Student: The target is an MIT domain-containing protein from a Patescibacteria bacterium, possibly just one domain of it, and the binder is an antibody Fv.

Target: MEIETGKFKKARQLDTILEKADQEKDPKRAIDYYLEAFSFITRNNFELERKDEIKNKIKALQARIELGIPSDKS

Starting binder: VH: QVQLVESGGGVVQPGRSLRLSCAASGFTFSISFMHWVRQAPGKGLEWVAVIFPTGITTSYIESVKGRFTISRDNSKNTLYLQMNSLRVEDTAVYYCALRRNPLTDSISNWGQGTLVTVSS VL: DVVMTQSPLSLAVTLGQPASISCRSTQSLYELPGLTQLNWFQQRPGQSPRRLIYKTSNRSSGVPDRFSGSESGTDFTLKISRVEAEDVGLYYCMQSNYDLGTFGQGTKVEIK

This is the structural model for those sequences.
Amino acid sequence: MEIETGKFKKARQLDTILEKADQEKDPKRAIDYYLEAFSFITRNNFELERKDEIKNKIKALQARIELGIPSDKS
Amino acid sequence: QVQLVESGGGVVQPGRSLRLSCAASGFTFSISFMHWVRQAPGKGLEWVAVIFPTGITTSYIESVKGRFTISRDNSKNTLYLQMNSLRVEDTAVYYCALRRNPLTDSISNWGQGTLVTVSS
Amino acid sequence: DVVMTQSPLSLAVTLGQPASISCRSTQSLYELPGLTQLNWFQQRPGQSPRRLIYKTSNRSSGVPDRFSGSESGTDFTLKISRVEAEDVGLYYCMQSNYDLGTFGQGTKVEIK
């Protein structure tokens, strides 16, 4: 017996956004995806505990841009 | 060169629907924030909706929530606004607008607009 | 909700004289400080808006240096050092973050 809930769909949507953010090599583009994830969490009142983690990723990327450091060498 | 070309405006009766399109070129559409902004005749600018790069996350002003749907097709470089249950107060020129980079820009480019007139 | 209040709403200026438009934000509600942006747009009669100033004081490409922007706290100012006939039109401030933005009411600039 399977019952799909809105919470289950939101979890998959958030994971999709975060996977794009985590895999993005350009730090400016990575920030855009993390901003999307932040907005998604806020607007859906869902997994709010992850907001601080996302804020920290954005701050780290902003610092790398200001120093001229590429996001990834791989 | 960035180009944004809106289409789909027209004259419709209250309660009807319209779908606006914005054809985009000259930039990487799939990673950009896309917006709809409107301007009623003789009035100021009003932000209507935003869609994030993936198309999953959207936001709307309160007066259009539940009636308007912003969407994008990244394979066609096209932005859409589905407008249902149109009201006379939705009468406006609708602009497609681009935001490229959250660190350096807000809305950097505007289309020429498409007129939507809602009247009986 | 952030409200942007412009003053004056209408401004008549003699050619060659300076003009100043103010925009005030009621509050900063962004959870990600440093990403709030204040912009100025110009809309000439019968045209779509174009960006003049982004990030408070940066001129967009092709904008003459007679346009400048500044801030003090939640107060933002657009200045035109010497108004020319082509400067007639509507001027809007806009505050935005990564998500939604808000426009001021607009300021109509005319030549008297």
């Amino acid at each position: 017996m399977e019952i799909e809930t809105g919470k289950f769909k939101k979890a998959r949507q958030l994971d999709t956004i975060l996977e794009k953010a985590d895999q993005e090599k350009d730090p400016k583009r990575a920030i855009d995806y993390y901003l999307e994830a932040f907005s998604f969490i806020t607007r859906n009142n869902f997994e709010l505990e992850r907001k601080d983690e996302i804020k920290n990723k954005i701050k780290a990327l902003q610092a790398r841009i200001e120093l001229g450091i590429p996001s990834d060498k791989s | 060169q960035v180009q944004l070309v809106e289409s789909g405006g027209g004259v419709v009766q209250p309660g009807r629907s319209l779908r606006l399109s914005c054809a985009a070129s000259g930039f990487t559409f799939s990673i950009s924030f896309m917006h709809w902004v409107r301007q009623a005749p003789g009035k100021g600018l009003e932000w209507v909706a935003v869609i994030f790069p993936t198309g999953i996350t959207t936001s709307y002003i309160e007066s259009v929530k539940g009636r308007f749907t912003i969407s994008r097709d990244n394979s066609k470089n096209t932005l859409y606004l589905q407008m249902n249950s149109l009201r006379v107060e939705d009468t406006a020129v609708y602009y497609c607008a681009l935001r490229r980079n959250p660190l350096t820009d807000s809305i950097s480019n505007w289309g020429q607009g498409t007129l939507v007139t809602v009247s009986s | 909700d952030v409200v942007m209040t412009q003053s004056p709403l209408s401004l008549a200026v003699t050619l060659g004289q300076p003009a100043s438009i103010s925009c005030r934000s009621t509050q900063s509600l962004y959870e990600l400080p440093g990403l709030t942006q204040l912009n100025w747009f110009q809309q000439r009669p019968g045209q779509s808006p174009r960006r003049l100033i982004y990030k408070t004081s940066n001129r967009s490409s092709g904008v003459p240096d007679r346009f400048s922007g500044s801030e003090s706290g939640t107060d933002f100012t657009l200045k035109i050092s010497r108004v020319e006939a082509e400067d007639v039109g509507l001027y809007y401030c806009m505050q935005s973050n990564y998500d939604l933005g808000t426009f001021g009411q607009g300021t109509k600039v005319e030549i008297k």

Where is the site?

Tutor: On a helical surface mixing charged and hydrophobic side chains. All structures and outcomes here are predicted from modeled complexes, not measured. H: and L: mark the antibody's heavy and light chains, each numbered sequentially; unprefixed residues are the target's. The parent sequence is the best design so far.

Student: Is H:isoleucine 56 to leucine, with L:leucine 32 to lysine, harmful or helpful?

Tutor: Harmful, by prediction, leaving no reliable pose. H:Ile56 fits against Gln13, Thr16, Ile17 and Phe40, and L:Leu32 against Phe38 and Lys55. Altered branching may spoil the first fit, or the new lysine may repel Lys55.

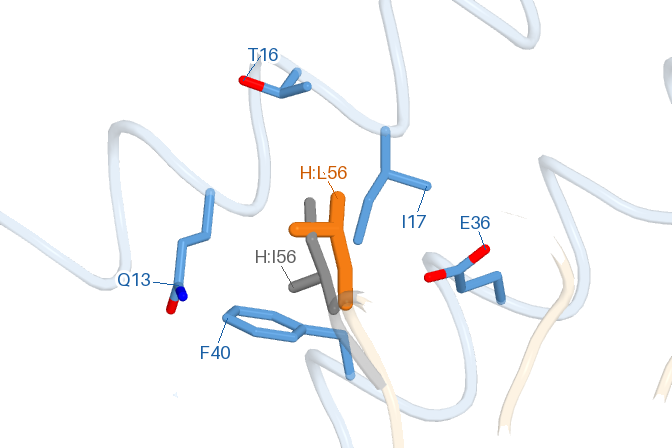
H:isoleucine 56 to leucine, overlaid on the parent pose near Gln13, Thr16, Ile17 and Phe40, with the old side chain gray, the new orange and target residues blue. In every panel, a dashed line is a polar contact in that particular model; the text goes by what most predictions agree on, which may be fewer bonds.

Student: True or false: H:arginine 100 to phenylalanine would outperform the parent sequence.

Tutor: True, it is predicted to, and the change is kept. The arginine only grazes Asp32, the phenylalanine makes no lasting target contact, and H:Pro102 loses its contact with Asp32. The contacts do not explain this gain.

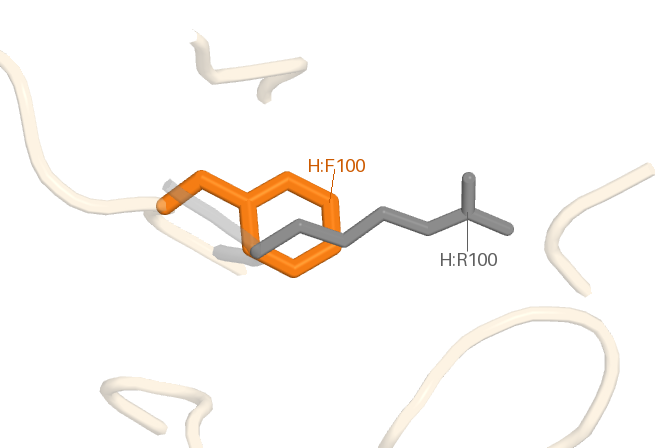
H:arginine 100 to phenylalanine, with no target residue near enough to draw.

Student: What consequence does L:leucine 32 to tyrosine have?

Tutor: Predicted binding becomes weaker. The tyrosine still lies against Lys55 but gives up Phe38, a hydrophobic contact that may matter.

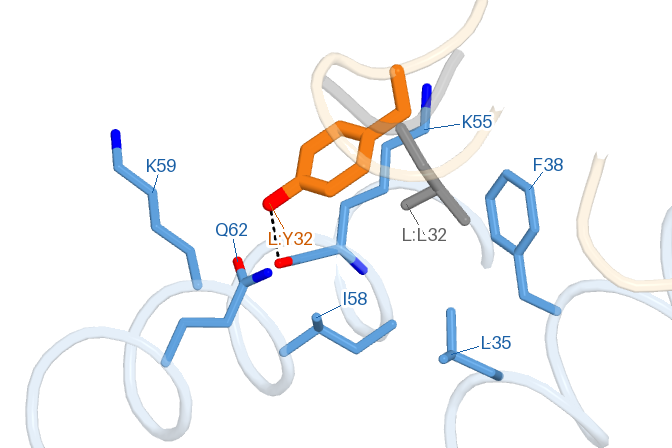
L:leucine 32 to tyrosine near Phe38, Lys55 and Ile58.

Student: What happens with H:phenylalanine 52 to leucine plus L:leucine 32 to phenylalanine?

Tutor: Binding probably improves in the model, so both carry forward. H:Leu52 keeps Glu36 but leaves Ser39, L:Phe32 keeps Lys55 and trades Phe38 for Ile58, and H:Pro53 now meets Tyr33. Both changes preserve hydrophobic character, and neither can be credited alone.

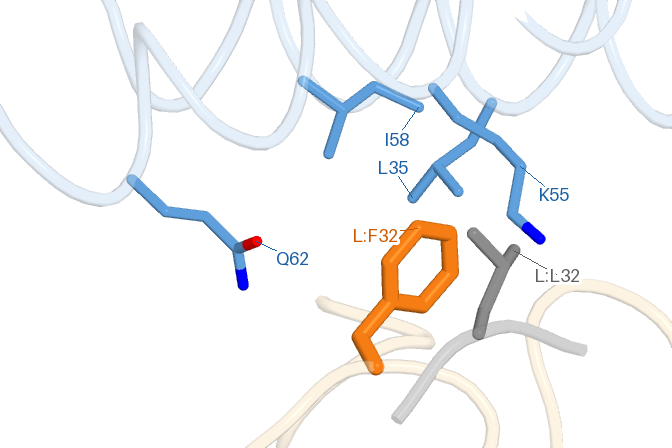
L:leucine 32 to phenylalanine near Lys55 and Ile58, with the old binder overlaid on the new pose.

Student: Better, worse or tie: H:threonine 57 to asparagine with L:tyrosine 98 to asparagine?

Tutor: Far worse, as computed, with no dependable pose. H:Thr57 hydrogen-bonds to Glu36 through both backbone and side chain, while L:Tyr98 covers Phe38 and Ser39. Asparagine may reproduce neither the threonine's geometry nor the ring's broad surface.

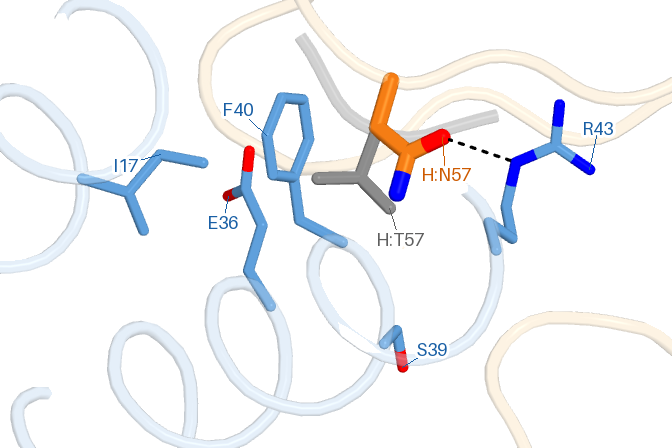
H:threonine 57 to asparagine near Glu36, Ser39 and Phe40.

Student: Does H:leucine 52 to arginine strengthen or weaken the complex?

Tutor: It greatly weakens the modeled complex, and the binder's placement becomes uncertain. The leucine rests against Glu36, but a nearby acid does not guarantee a salt bridge. A long, charged side chain may crowd the hydrogen bonds already made there.

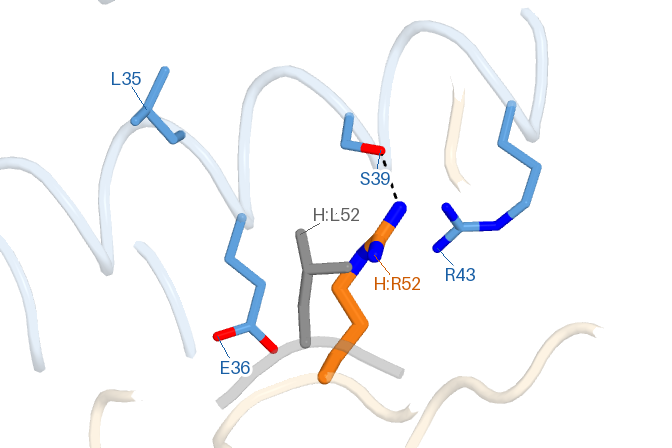
H:leucine 52 to arginine near Leu35, Glu36, Ser39 and Arg43.

Student: Is H:phenylalanine 33 to arginine, with H:leucine 52 to asparagine, harmful or helpful?

Tutor: Very harmful, the prediction says, and no clear pose emerges. The original side chains lie against Asp32 and Glu36, respectively. This acidic stretch seems to favor nonpolar packing from these positions, though either change could be responsible.

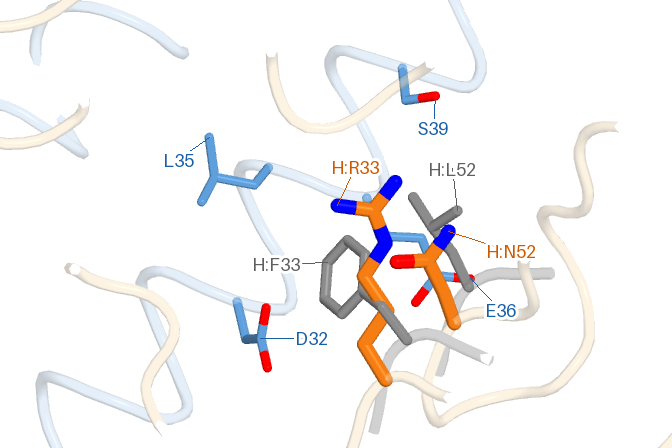
H:phenylalanine 33 to arginine and H:leucine 52 to asparagine near Asp32 and Glu36.

Student: True or false: H:isoleucine 31 to arginine with H:asparagine 101 to serine would outperform the parent sequence.

Tutor: True, by a large predicted margin, and both are kept. H:Ser101 hydrogen-bonds to Asp32, which the asparagine only brushes. H:Arg31 leaves Tyr33 but stays against Arg29 despite their like charges. Elsewhere, L:Phe32 gains Phe38, H:Leu103 trades Leu35 for Lys28, and H:Pro53 eases off Tyr33. The new hydrogen bond is a plausible cause, but this trial does not isolate it.

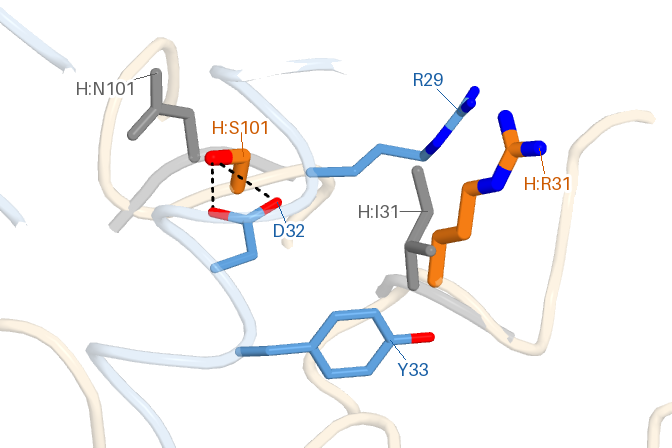
H:isoleucine 31 to arginine and H:asparagine 101 to serine near Arg29, Asp32 and Tyr33.

Student: What consequence does L:phenylalanine 32 to tyrosine have?

Tutor: Computed binding becomes much weaker. The ring loses Phe38 and Ile58, retaining only Lys55, and a new salt bridge from H:Arg31 to Glu24 does not compensate. Tyrosine adds just a hydroxyl, which this largely hydrophobic patch apparently accommodates poorly.

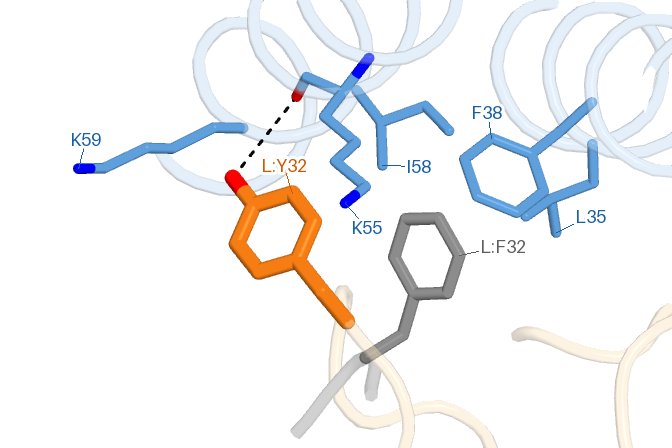
L:phenylalanine 32 to tyrosine near Phe38, Lys55 and Ile58.

Student: What happens with L:proline 33 to alanine plus L:tyrosine 98 to glutamine?

Tutor: Modeled binding probably deteriorates. L:Ala33 gains a backbone hydrogen bond to Gln62, which the proline only skims, but L:Gln98 keeps just Leu35, losing Phe38 and Ser39. The lost aromatic packing may outweigh the new bond.

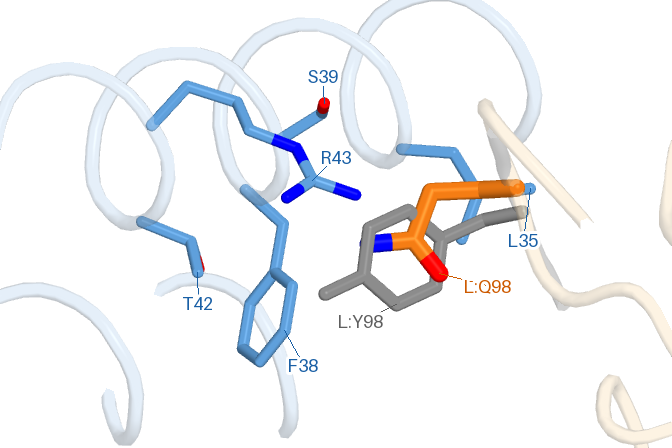
L:tyrosine 98 to glutamine near Leu35, Phe38 and Ser39.

Student: Better, worse or tie: L:tyrosine 30 to leucine, L:proline 33 to leucine and L:leucine 100 to serine?

Tutor: Better, by prediction, and all three join the parent sequence. Where the proline hardly reaches the target, L:Leu33 lies along Lys55, Ile58 and Lys59; lysine's long carbon stem can offer nonpolar surface. L:Leu30, like the tyrosine, makes no stable contact, and L:Ser100 just grazes Arg43. L:Leu33 is the likeliest contributor, though untested alone.

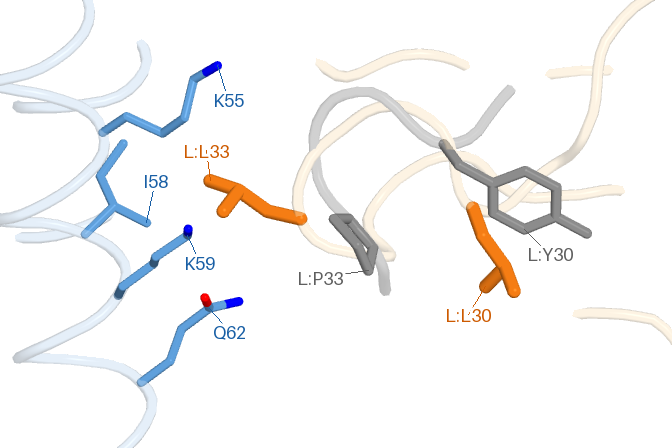
L:proline 33 to leucine and L:tyrosine 30 to leucine, shown with Lys55, Ile58, Lys59 and Gln62.

Student: Does H:arginine 31 to tyrosine, with H:leucine 52 to phenylalanine, strengthen or weaken the complex?

Tutor: It does neither appreciably in the model, so the parent sequence stays. H:Tyr31 touches Arg29 without the charge conflict, and H:Phe52 adds Leu35 and Ser39, but H:Ser59 loses Arg43. The gains and losses may cancel.

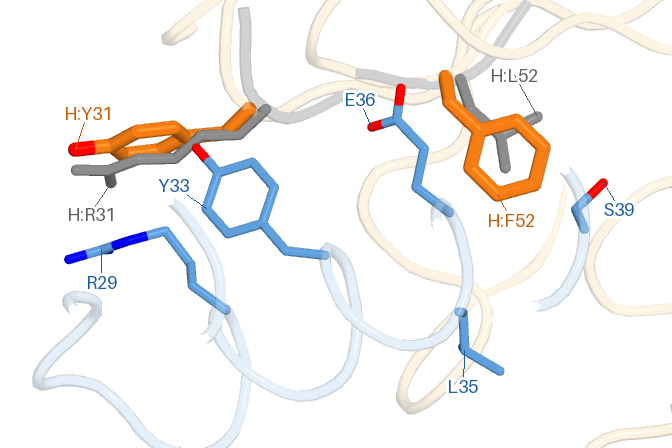
H:arginine 31 to tyrosine and H:leucine 52 to phenylalanine near Arg29, Leu35, Glu36 and Ser39.

Student: Is L:serine 100 to glycine harmful or helpful?

Tutor: Neither; it is predicted to be roughly neutral and is not adopted. The faint touch on Arg43 disappears and L:Leu33 loses Lys55, suggesting that neither contact contributes much.

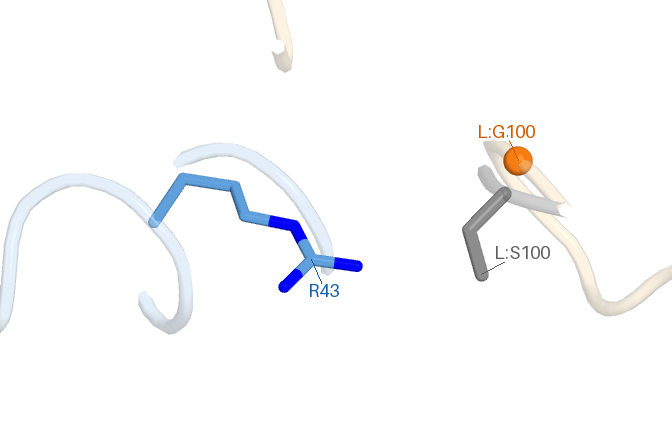
L:serine 100 to glycine near Arg43.

Student: True or false: H:threonine 57 to tryptophan with L:tyrosine 98 to phenylalanine would outperform the parent sequence.

Tutor: False, it is expected to underperform badly. H:Trp57 keeps the backbone hydrogen bond to Glu36 and reaches Arg43, but loses the side-chain bond to Glu36. L:Phe98 loses Phe38, and H:Ser59, L:Phe32 and L:Asp99 each shed some packing. Bulk may be a poor substitute for a well-placed hydroxyl.

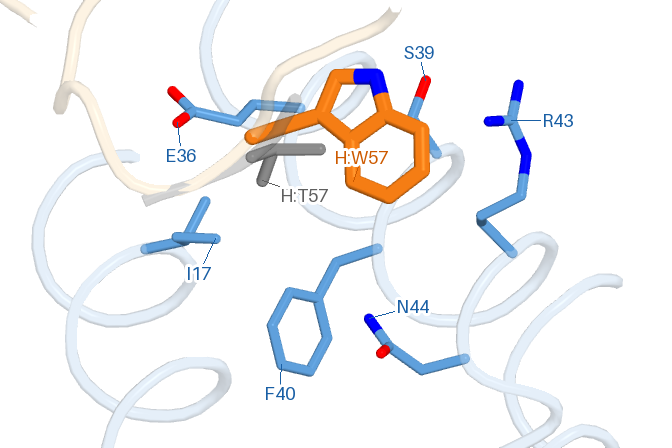
H:threonine 57 to tryptophan near Glu36, Ser39, Phe40 and Arg43.

Student: What consequence does H:proline 53 to histidine have?

Tutor: Predicted binding becomes weaker. The proline only brushes Tyr33 and Glu36, whereas histidine presses on Asp32 and Tyr33 and hydrogen-bonds to Glu36. However, H:Thr54 loses Lys20. Perhaps proline's rigidity shapes the loop in a way worth more than the added contacts.

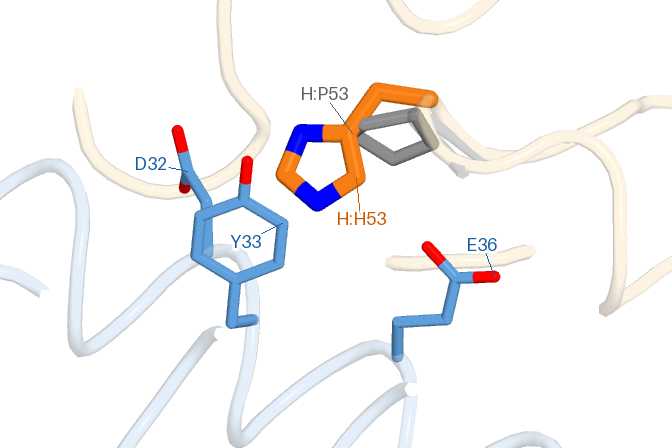
H:proline 53 to histidine near Asp32, Tyr33 and Glu36.

Student: What happens with H:isoleucine 56 to threonine, H:threonine 57 to histidine and L:phenylalanine 32 to tyrosine?

Tutor: Computed binding probably deteriorates sharply, with no trustworthy pose. The changes reduce the nonpolar surface available for Ile17 and Phe40, remove a hydroxyl that bonds to Glu36, and reintroduce a tyrosine already disfavored alone. Their shares cannot be separated.

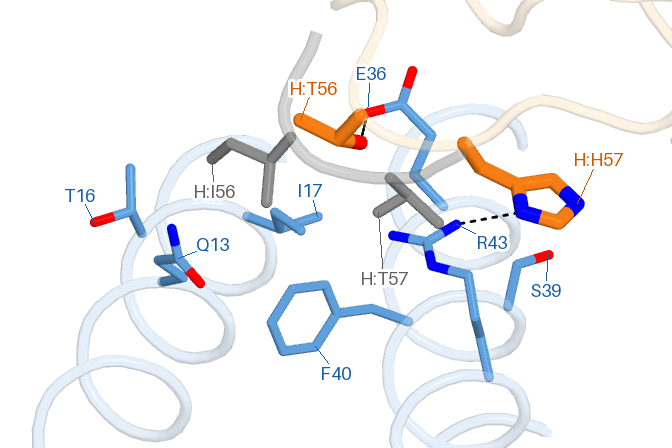
H:isoleucine 56 to threonine and H:threonine 57 to histidine near Ile17, Glu36 and Phe40.

Student: Better, worse or tie: H:phenylalanine 33 to glycine, H:leucine 52 to asparagine and L:phenylalanine 32 to isoleucine?

Tutor: Far worse, by prediction, and the binder finds no convincing position. In the parent sequence, H:Phe33 covers Asp32, H:Leu52 meets Glu36, and L:Phe32 touches Leu35, Phe38 and Lys55. Smaller or more polar replacements probably leave these surfaces poorly matched.

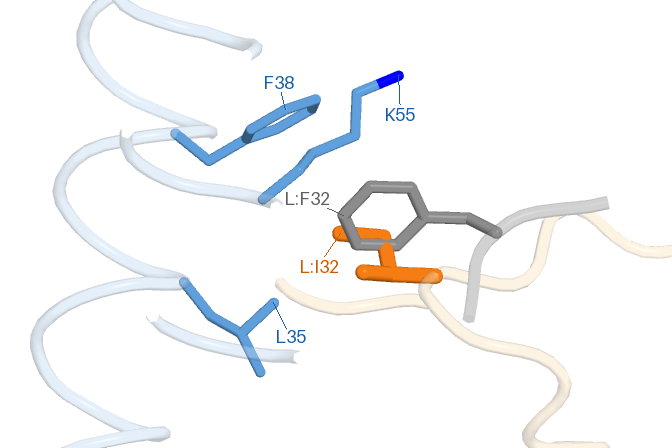
L:phenylalanine 32 to isoleucine near Leu35, Phe38 and Lys55.

Student: Do H:arginine 31 to lysine, H:proline 102 to lysine and L:tyrosine 98 to glycine strengthen or weaken the complex?

Tutor: They greatly weaken the predicted complex. H:Lys31 gains a salt bridge to Glu24, and H:Lys102 hydrogen-bonds to Asp32 and Ser39. Yet L:Gly98 abandons Leu35, Phe38 and Ser39, while H:Thr57 loses Phe40 and its backbone bond to Glu36. The new polar contacts apparently cannot repay those losses.

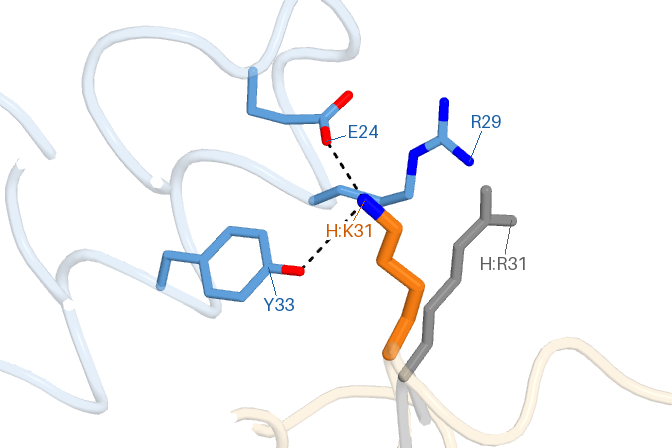
H:arginine 31 to lysine near Glu24, Arg29 and Tyr33.

Student: Which design is best overall?

Tutor: The one completed by L:Leu30, L:Leu33 and L:Ser100, which also carries H:Arg31, H:Leu52, H:Phe100, H:Ser101 and L:Phe32. It is predicted to bind far better than the start, with a confidently modeled interface.

Final binder: VH: QVQLVESGGGVVQPGRSLRLSCAASGFTFSRSFMHWVRQAPGKGLEWVAVILPTGITTSYIESVKGRFTISRDNSKNTLYLQMNSLRVEDTAVYYCALRFSPLTDSISNWGQGTLVTVSS VL: DVVMTQSPLSLAVTLGQPASISCRSTQSLLEFLGLTQLNWFQQRPGQSPRRLIYKTSNRSSGVPDRFSGSESGTDFTLKISRVEAEDVGLYYCMQSNYDSGTFGQGTKVEIK

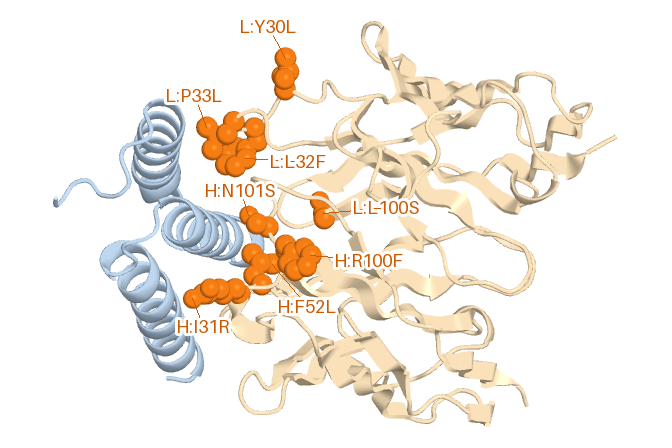
The final complex, with the target pale blue, the binder pale orange and side chains that differ from the start as orange spheres.

Student: So what does this target want from a binder?

Tutor: The predictions favor small hydroxyl side chains bonding to its acids: H:Thr54 and H:Thr57 at Glu36, and H:Ser101 at Asp32. Around them, the favored designs have nonpolar packing from H:Phe33, H:Ile56 and leucine or phenylalanine at H:52, with proline at H:53. On the light chain, they have L:Phe32 and L:Tyr98 against Leu35 and Phe38, L:Leu33 against Ile58, and L:Asp99 paired with Arg43. H:Thr54 and L:Asp99 are never varied, and most other preferences rest on combined changes.

The predictions disfavor tyrosine at L:32, arginine at H:52 and histidine at H:53, and every combination replacing H:Phe33, H:Ile56, H:Thr57 or L:Tyr98 fares worse. They favor preserving this packing and the hydrogen bonds to Glu36 over adding polar contacts at their expense.